# Mutating a nanobody against a fibronectin type-III domain protein

The target is a fibronectin type-III domain-containing protein from Marinilabiliaceae, and the binder is a nanobody (VHH).

Target sequence: MEKTKYWLMALVITVLLGCEKMEDNYEQYISHRIYSPKVMDLTAHIGYKTALLEWTNPAGDMAQKIEIVYDDVLIHSEELISSYQLTDLELKGYQVFVYTIDQHGNRSVPAQVYIFPSGEEE

Starting nanobody: DVQLVESGGGLVQPGGSLRLSCAYSGSGFRLKFMDWYRQAPGKERELVAGIFVRSTNYADSTNYADSVKGRFTISRDSAKNTVYLQMNSLKPEDTAVYYCNAIFTDSSDAYMYWGQGTQVTVSS

The predicted pose of the binder on its target:
């Protein structure tokens, strides 16, 4: 069984927040590269019940598609977009994951960002 | 801790059927994706079928590689914590090691796990 580890953010007031880094941990039996390359610099611009996500796609031509996931929502793009506007969000926190997909359907390690949309109109 | 247990591989004649199972366990995590991949000798691992898991009020979303549409069906039995790949009308080119891949989430993070693989051989 292969595992990808995360550090869970700790609720304590420690210098090292409990974020377990996701790592390439594929074993030798399936030791071939099986991840699409990850996006970089994922950020969010918060608006009234919205969030504009922006990121940098990896270099090269391996990554071809994007998936964005939060709660029960899956947004799939057949194109390697570098931004996406989330709309109609509730006034609560969301953990948003962004994956790339390569030509074989392999999903990247996700980039993630926490968002809390604004309830105030601009 | 999450565990994935694959089963159901074997030798079958062309035109035959097999059902693969991927049983998962783990407290405090929710399954978000379960995908089946396959890798034939000398080829890259490729996605075969996948499920995006949704909360109880929504149907899961499924997807398939073009090469298996109409022949393979992915399904989930949430009561048994198991995802199935029903493979019908098997062809020699379906011969491969099949792997399940799961992504789980908790309140803060996502976790990815791979199964050990199960061999499917389609041959006379």

All structures here are predicted, and each mutation's effect is inferred from a calculation on the modelled interface rather than measured. Residues are numbered sequentially along each chain, not by an antibody scheme.

The starting design meets the target with its CDR loops and part of its framework. In CDR1, Phe33 lies against target Val69, Leu74, Tyr99 and Arg107, Asp35 forms a salt bridge with that arginine, and Lys32 hydrogen-bonds to the backbone of target Asp71. In CDR2, Phe52, Arg54 and Ser55 gather around target Asp72.

CDR3 places Ile103 on target Tyr99 and both Thr105 and Ala110 on target Phe97, while its Asp109 hydrogen-bonds to target Gln112. Framework residues Tyr37 and Leu47 hydrogen-bond to the backbone of a target loop, at Gly105 and His104 respectively. This design is the current lead at the outset, and each candidate is made from, and compared with, the lead of the moment.

1. Phe52Asn replaces a CDR2 ring that rests on target Val69, Asp72, Val73 and Leu74. The calculation strongly disfavors this candidate. No reliable binding arrangement emerges, so there are no new contacts to inspect. The target's valines and leucine offer a greasy strand surface, which a short polar amide probably cannot cover as the ring does.

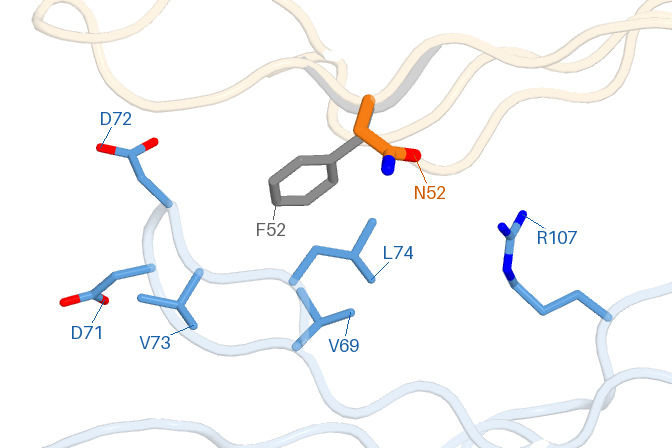
Phe52Asn overlaid on the lead's pose, with the old side chain in gray, the new one in orange, and target residues including Val69, Asp72, Val73 and Leu74 in blue. These views use one predicted model apiece and draw its polar contacts as dashes; the text goes by what most predictions agree on, which may be fewer bonds.

2. Phe52Lys exchanges the same ring for a long, positively charged side chain near target Asp72. It too is heavily disfavored, and the nanobody cannot be placed with confidence. Lysine could in principle pair with the aspartate, but that prospect apparently does not repay the loss of a broad nonpolar face.

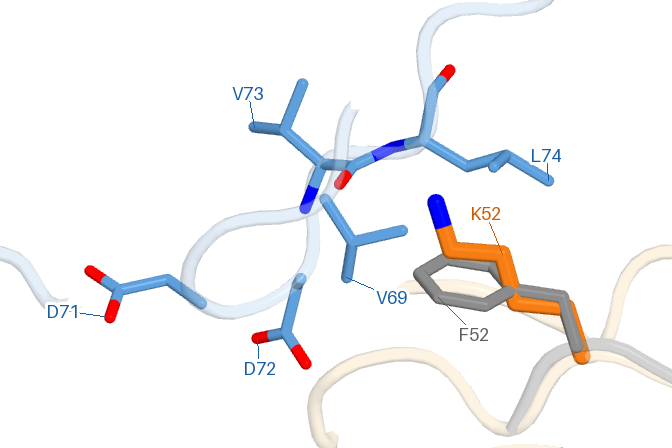
Phe52Lys overlaid on the lead's pose, beside target Val69, Asp72, Val73 and Leu74.

3. Phe33Tyr adds a hydroxyl to the CDR1 ring that touches target Val69, Leu74, Tyr99 and Arg107. The candidate is disfavored by a wide margin and has no dependable pose. A ring enclosed by such neighbors may have no room for an extra oxygen, and burying a hydroxyl without a good hydrogen-bond partner is costly.

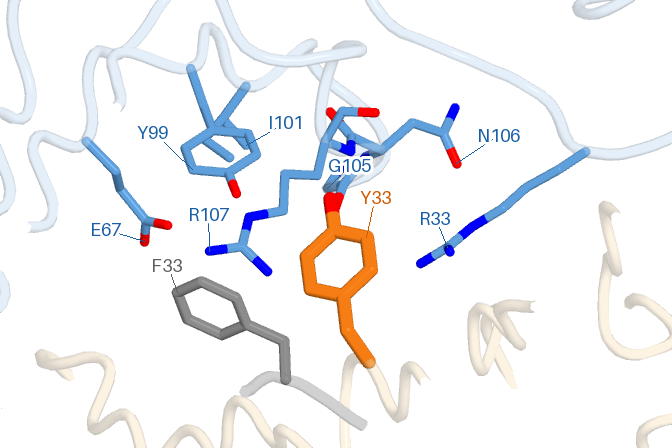
Phe33Tyr with nearby target residues, including Glu67, Tyr99, Ile101 and Arg107.

4. Asp35Phe puts an aromatic ring in place of the CDR1 carboxylate that pairs with target Arg107. The calculation sharply disfavors it and leaves the docking uncertain. Although rings can stack against arginine, the lost salt bridge, the added bulk or both likely outweigh any such benefit.

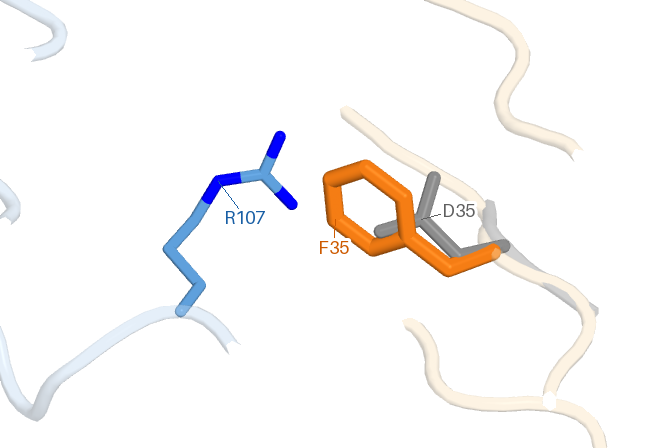
Asp35Phe superimposed on the lead's pose, next to target Arg107.

5. Tyr111Ile alters a CDR3 residue that has no consistent contact with the target. This candidate is neither favored nor disfavored, so the current lead stays. The nanobody shifts, but isoleucine also finds no lasting partner, which suggests that this side chain contributes little here.

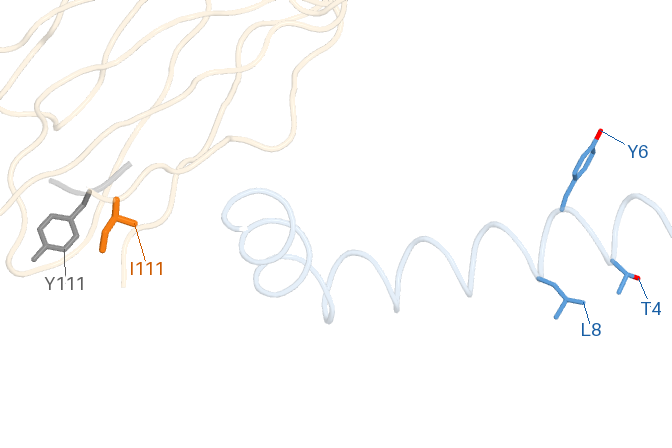
Tyr111Ile shown with target Thr4, Tyr6 and Leu8.

6. Asp106Glu lengthens an acidic CDR3 side chain, likewise without a stable target contact, by one methylene. The calculation disfavors the change. The pose moves and the glutamate remains unengaged, so direct contacts do not explain the result.

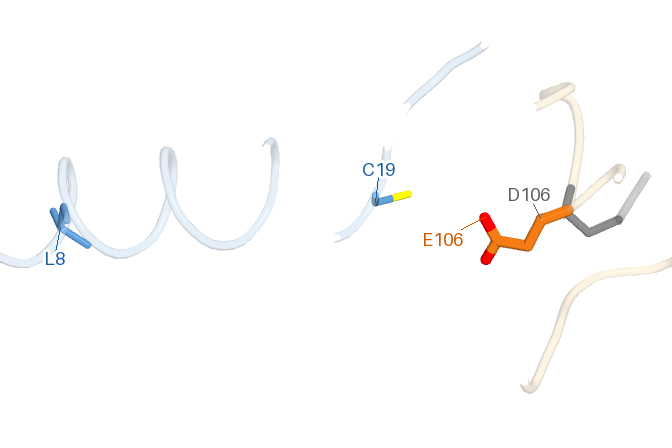
Asp106Glu shown with target Leu8 and Cys19.

7. Ile103Gly removes the CDR3 side chain that leans on target Tyr99. It is strongly disfavored, and no trustworthy complex is predicted. Glycine gives up nonpolar surface and also frees the backbone, so the loop may lose both a resting point and some of its shape.

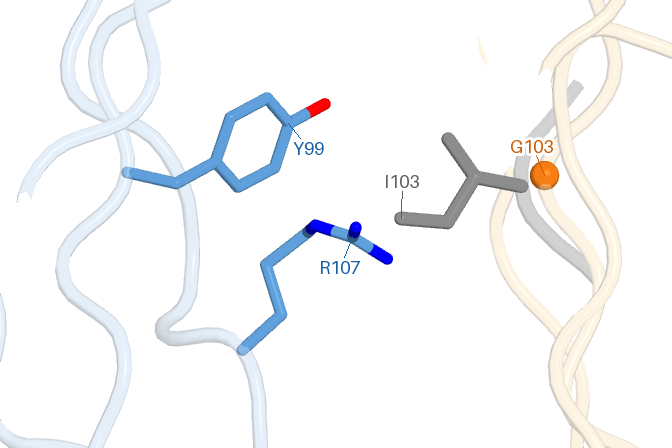
Ile103Gly laid over the lead's pose, near target Tyr99 and Arg107.

8. Tyr58Ile swaps a CDR2 ring that only grazes target Asp72 for a branched aliphatic side chain. The calculation favors this candidate, which becomes the current lead, and Ile58 is carried forward. The pose adjusts, with the isoleucine now settled against Asp72. Since isoleucine offers neither charge nor a side-chain hydrogen bond, the gain plausibly comes from a better fit once the bulky ring is gone.

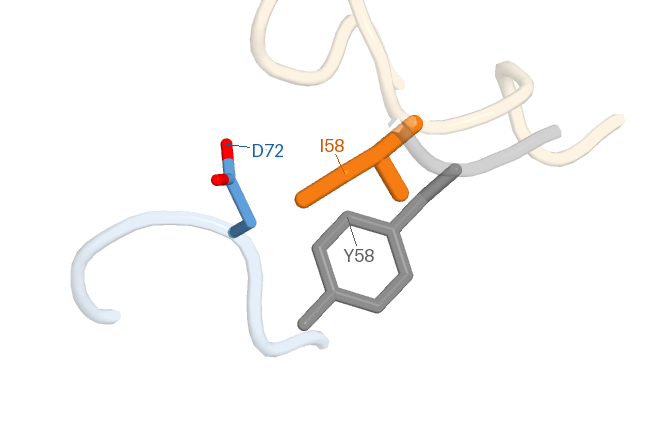
Tyr58Ile beside target Asp72.

9. Thr105Pro introduces a rigid residue where CDR3 meets target Phe97. Relative to the new lead, it is disfavored. Proline still touches Phe97, but the nanobody moves and loses hydrogen bonds elsewhere, between its Leu47 and target His104 and between its Asp109 and target Gln112. Constraining the backbone here seems to preserve the local contact at the expense of others.

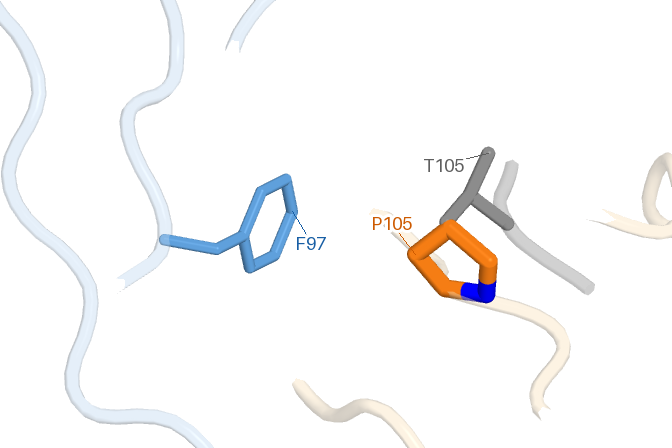
Thr105Pro beside target Phe97.

10. Tyr111Gln revisits a CDR3 tyrosine that, in the current lead, lies against target Lys21. The calculation is essentially indifferent, and tyrosine is kept. Glutamine makes no persistent contact, so the touch on Lys21 appears dispensable, in keeping with the neutral result for isoleucine.

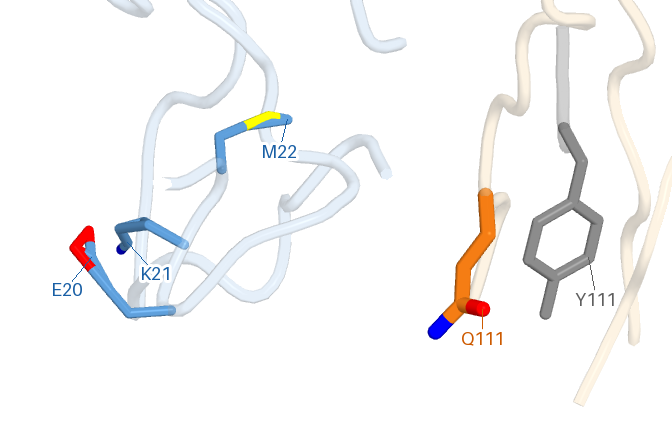
Tyr111Gln with target Glu20, Lys21 and Met22.

11. Phe52Asn is now made alongside Ile58, in a lead whose Phe52 still covers target Val69, Asp72, Val73 and Leu74. Once again the mutation is strongly disfavored, with no convincing pose. The improvement at position 58 evidently does not relieve the need for a ring on this hydrophobic patch.

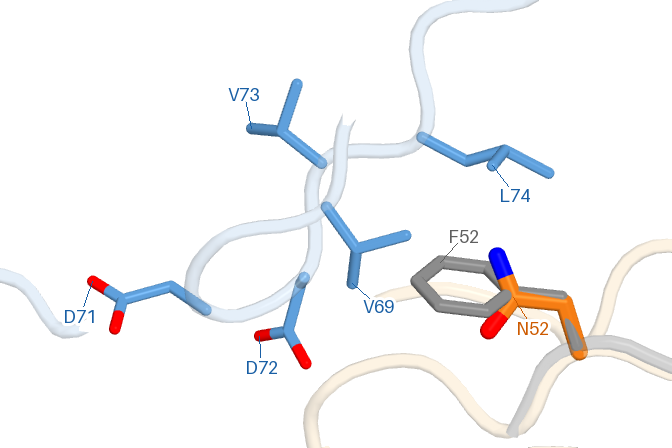
Phe52Asn overlaid on the pose of the Ile58 lead, near target Val69, Asp72, Val73 and Leu74.

12. Ile103Val trims one carbon from the CDR3 side chain resting on target Tyr99. The calculation disfavors it severely and finds no secure placement. Valine retains the branching and nonpolar character that glycine lacks, so the two results together suggest that isoleucine's full reach matters, beyond any effect on loop stiffness.

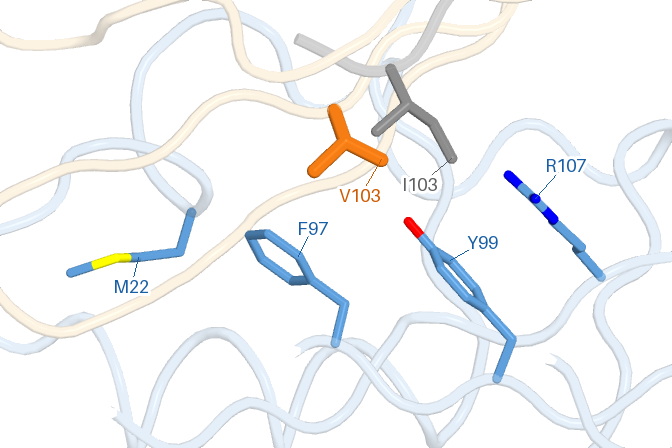
Ile103Val among target Met22, Phe97, Tyr99 and Arg107.

13. Ile58Arg brings a positive charge to the CDR2 position that sits against target Asp72. The candidate is about equally favored, and Ile58 remains. Arginine lies against Asp72 without forming a salt bridge, while the nanobody's Arg54 gains a hydrogen bond to that aspartate's backbone. With two such different side chains performing alike, fit probably counts for more than charge at position 58.

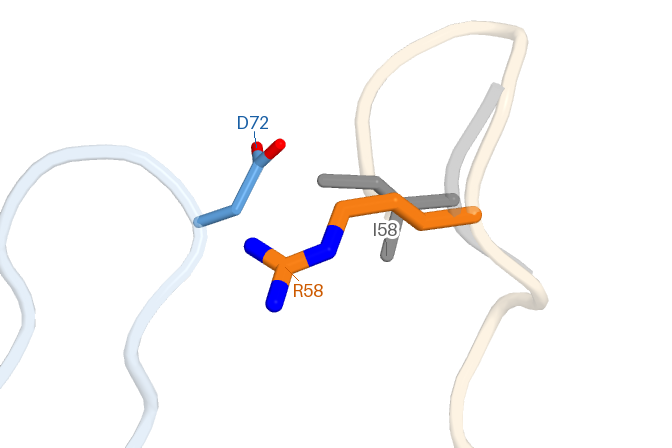
Ile58Arg beside target Asp72.

14. Arg54Trp replaces a CDR2 arginine in contact with target Asp72 by a large aromatic group. It is heavily disfavored by the calculation, and the binding mode becomes uncertain. A flexible cation is a natural neighbor for the target's acidic Asp71 and Asp72, whereas a rigid indole removes that charge and may crowd the turn.

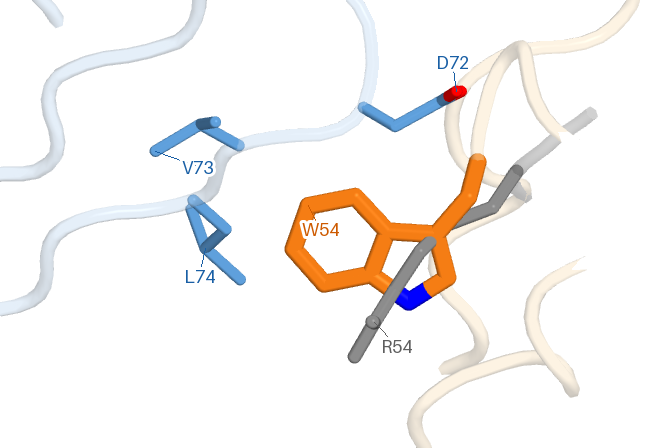
Arg54Trp superimposed on the lead's pose, with target Asp72, Val73 and Leu74.

15. Ser55Met changes a CDR2 residue that hydrogen-bonds to target Asp72 through both its backbone and its hydroxyl. The calculation strongly disfavors the candidate and yields no reliable arrangement. Methionine cannot replace the hydroxyl's bond, and its length may also push the backbone away from the aspartate.

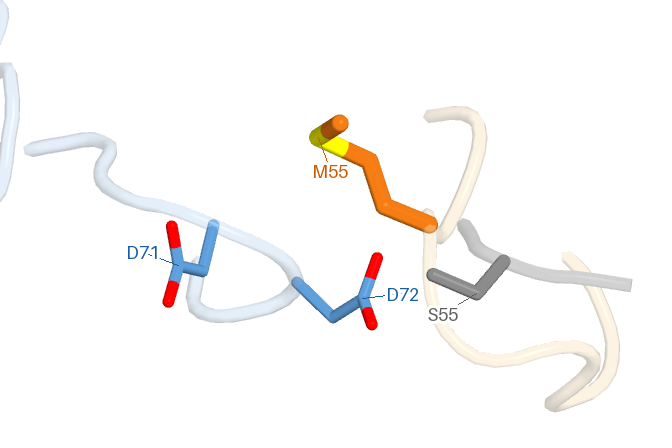
Ser55Met laid over the lead's pose, near target Asp71 and Asp72.

16. Phe33Glu places a negative charge where the CDR1 ring contacts target Val69, Leu74, Tyr99 and Arg107. This candidate is disfavored by a large margin, with no credible pose. Despite the nearby arginine, the site is largely nonpolar and probably a poor home for a carboxylate. Taken with the tyrosine result, this points to a preference for an unmodified hydrophobic ring.

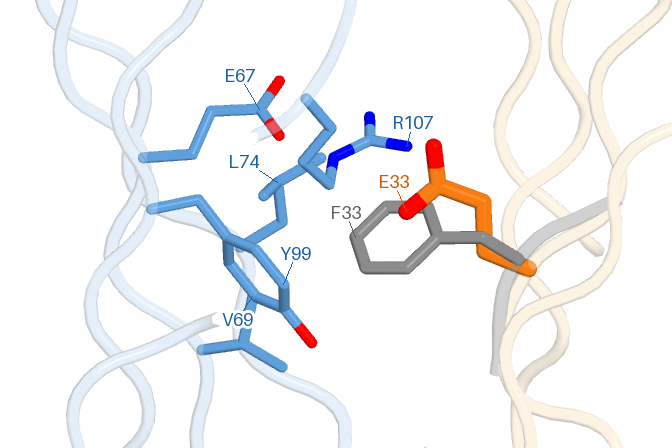
Phe33Glu overlaid on the lead's pose, among target Glu67, Val69, Leu74, Tyr99 and Arg107.

17. Thr105Ser removes a methyl group from the CDR3 residue that touches target Phe97. The change is sharply disfavored. The nanobody shifts, and serine holds no steady contact with the target. In this lead the methyl likely supplies the nonpolar touch on Phe97, which would explain why proline, retaining that contact, costs less.

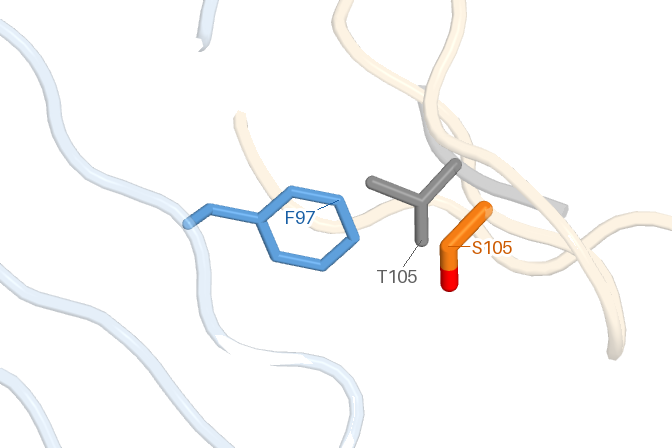
Thr105Ser beside target Phe97.

18. Ala110Pro places a proline at another CDR3 position resting on target Phe97. Favored by the calculation, this candidate becomes the current lead. The proline keeps Phe97 and also reaches target Met22 and the target's own Pro110. Elsewhere in the nanobody, Ile103 gains contact with Met22 and Thr105 leaves Phe97. The proline ring probably helps by adding nonpolar surface, and it may also steady a suitable loop shape.

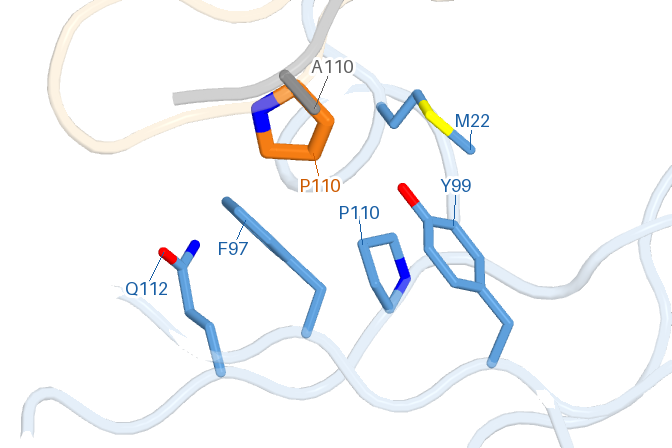
Ala110Pro with the previous lead laid onto the new pose, near target Met22, Phe97, Tyr99, Pro110 and Gln112.

The best design overall is Tyr58Ile + Ala110Pro. The calculation strongly favors it over the starting nanobody, although its interface is predicted with only moderate confidence and actual binding is untested.

Final nanobody: DVQLVESGGGLVQPGGSLRLSCAYSGSGFRLKFMDWYRQAPGKERELVAGIFVRSTNIADSTNYADSVKGRFTISRDSAKNTVYLQMNSLKPEDTAVYYCNAIFTDSSDPYMYWGQGTQVTVSS

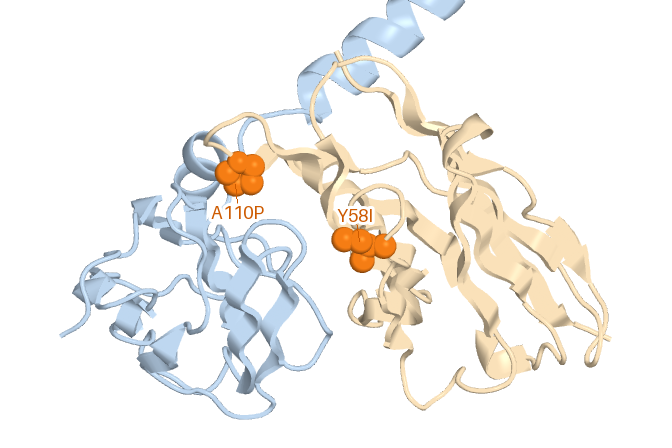
The whole final complex, with the target in pale blue, the nanobody in pale orange, and the side chains of Ile58 and Pro110 as orange spheres.

Against this target, the predictions favor a binder that covers the nonpolar strand surface with phenylalanines at positions 33 and 52, between them meeting target Val69, Val73, Leu74 and Tyr99. Around those rings they favor matched polar partners: Asp35 for target Arg107, and a small hydrogen-bonding Ser55 with a flexible Arg54 for target Asp72. At neighboring binder position 58, isoleucine is preferred to tyrosine, and arginine does about as well as isoleucine. The hydrogen bonds from binder Lys32, Tyr37, Leu47 and Asp109 are present in both the starting and final models, but no candidate tests them directly.

In CDR3, the predictions favor a full-sized isoleucine at 103 and a proline at 110, facing the target surface around Met22 and Phe97. Threonine is preferred to serine or proline at binder position 105, at least before position 110 changes, and aspartate to glutamate at 106, while 111 tolerates both replacements tried. The changes to avoid are polar or charged substitutes for the two phenylalanines, bulky hydrophobic residues at 35, 54 or 55, and shorter side chains at 103 or 105, where even a single lost carbon is strongly disfavored.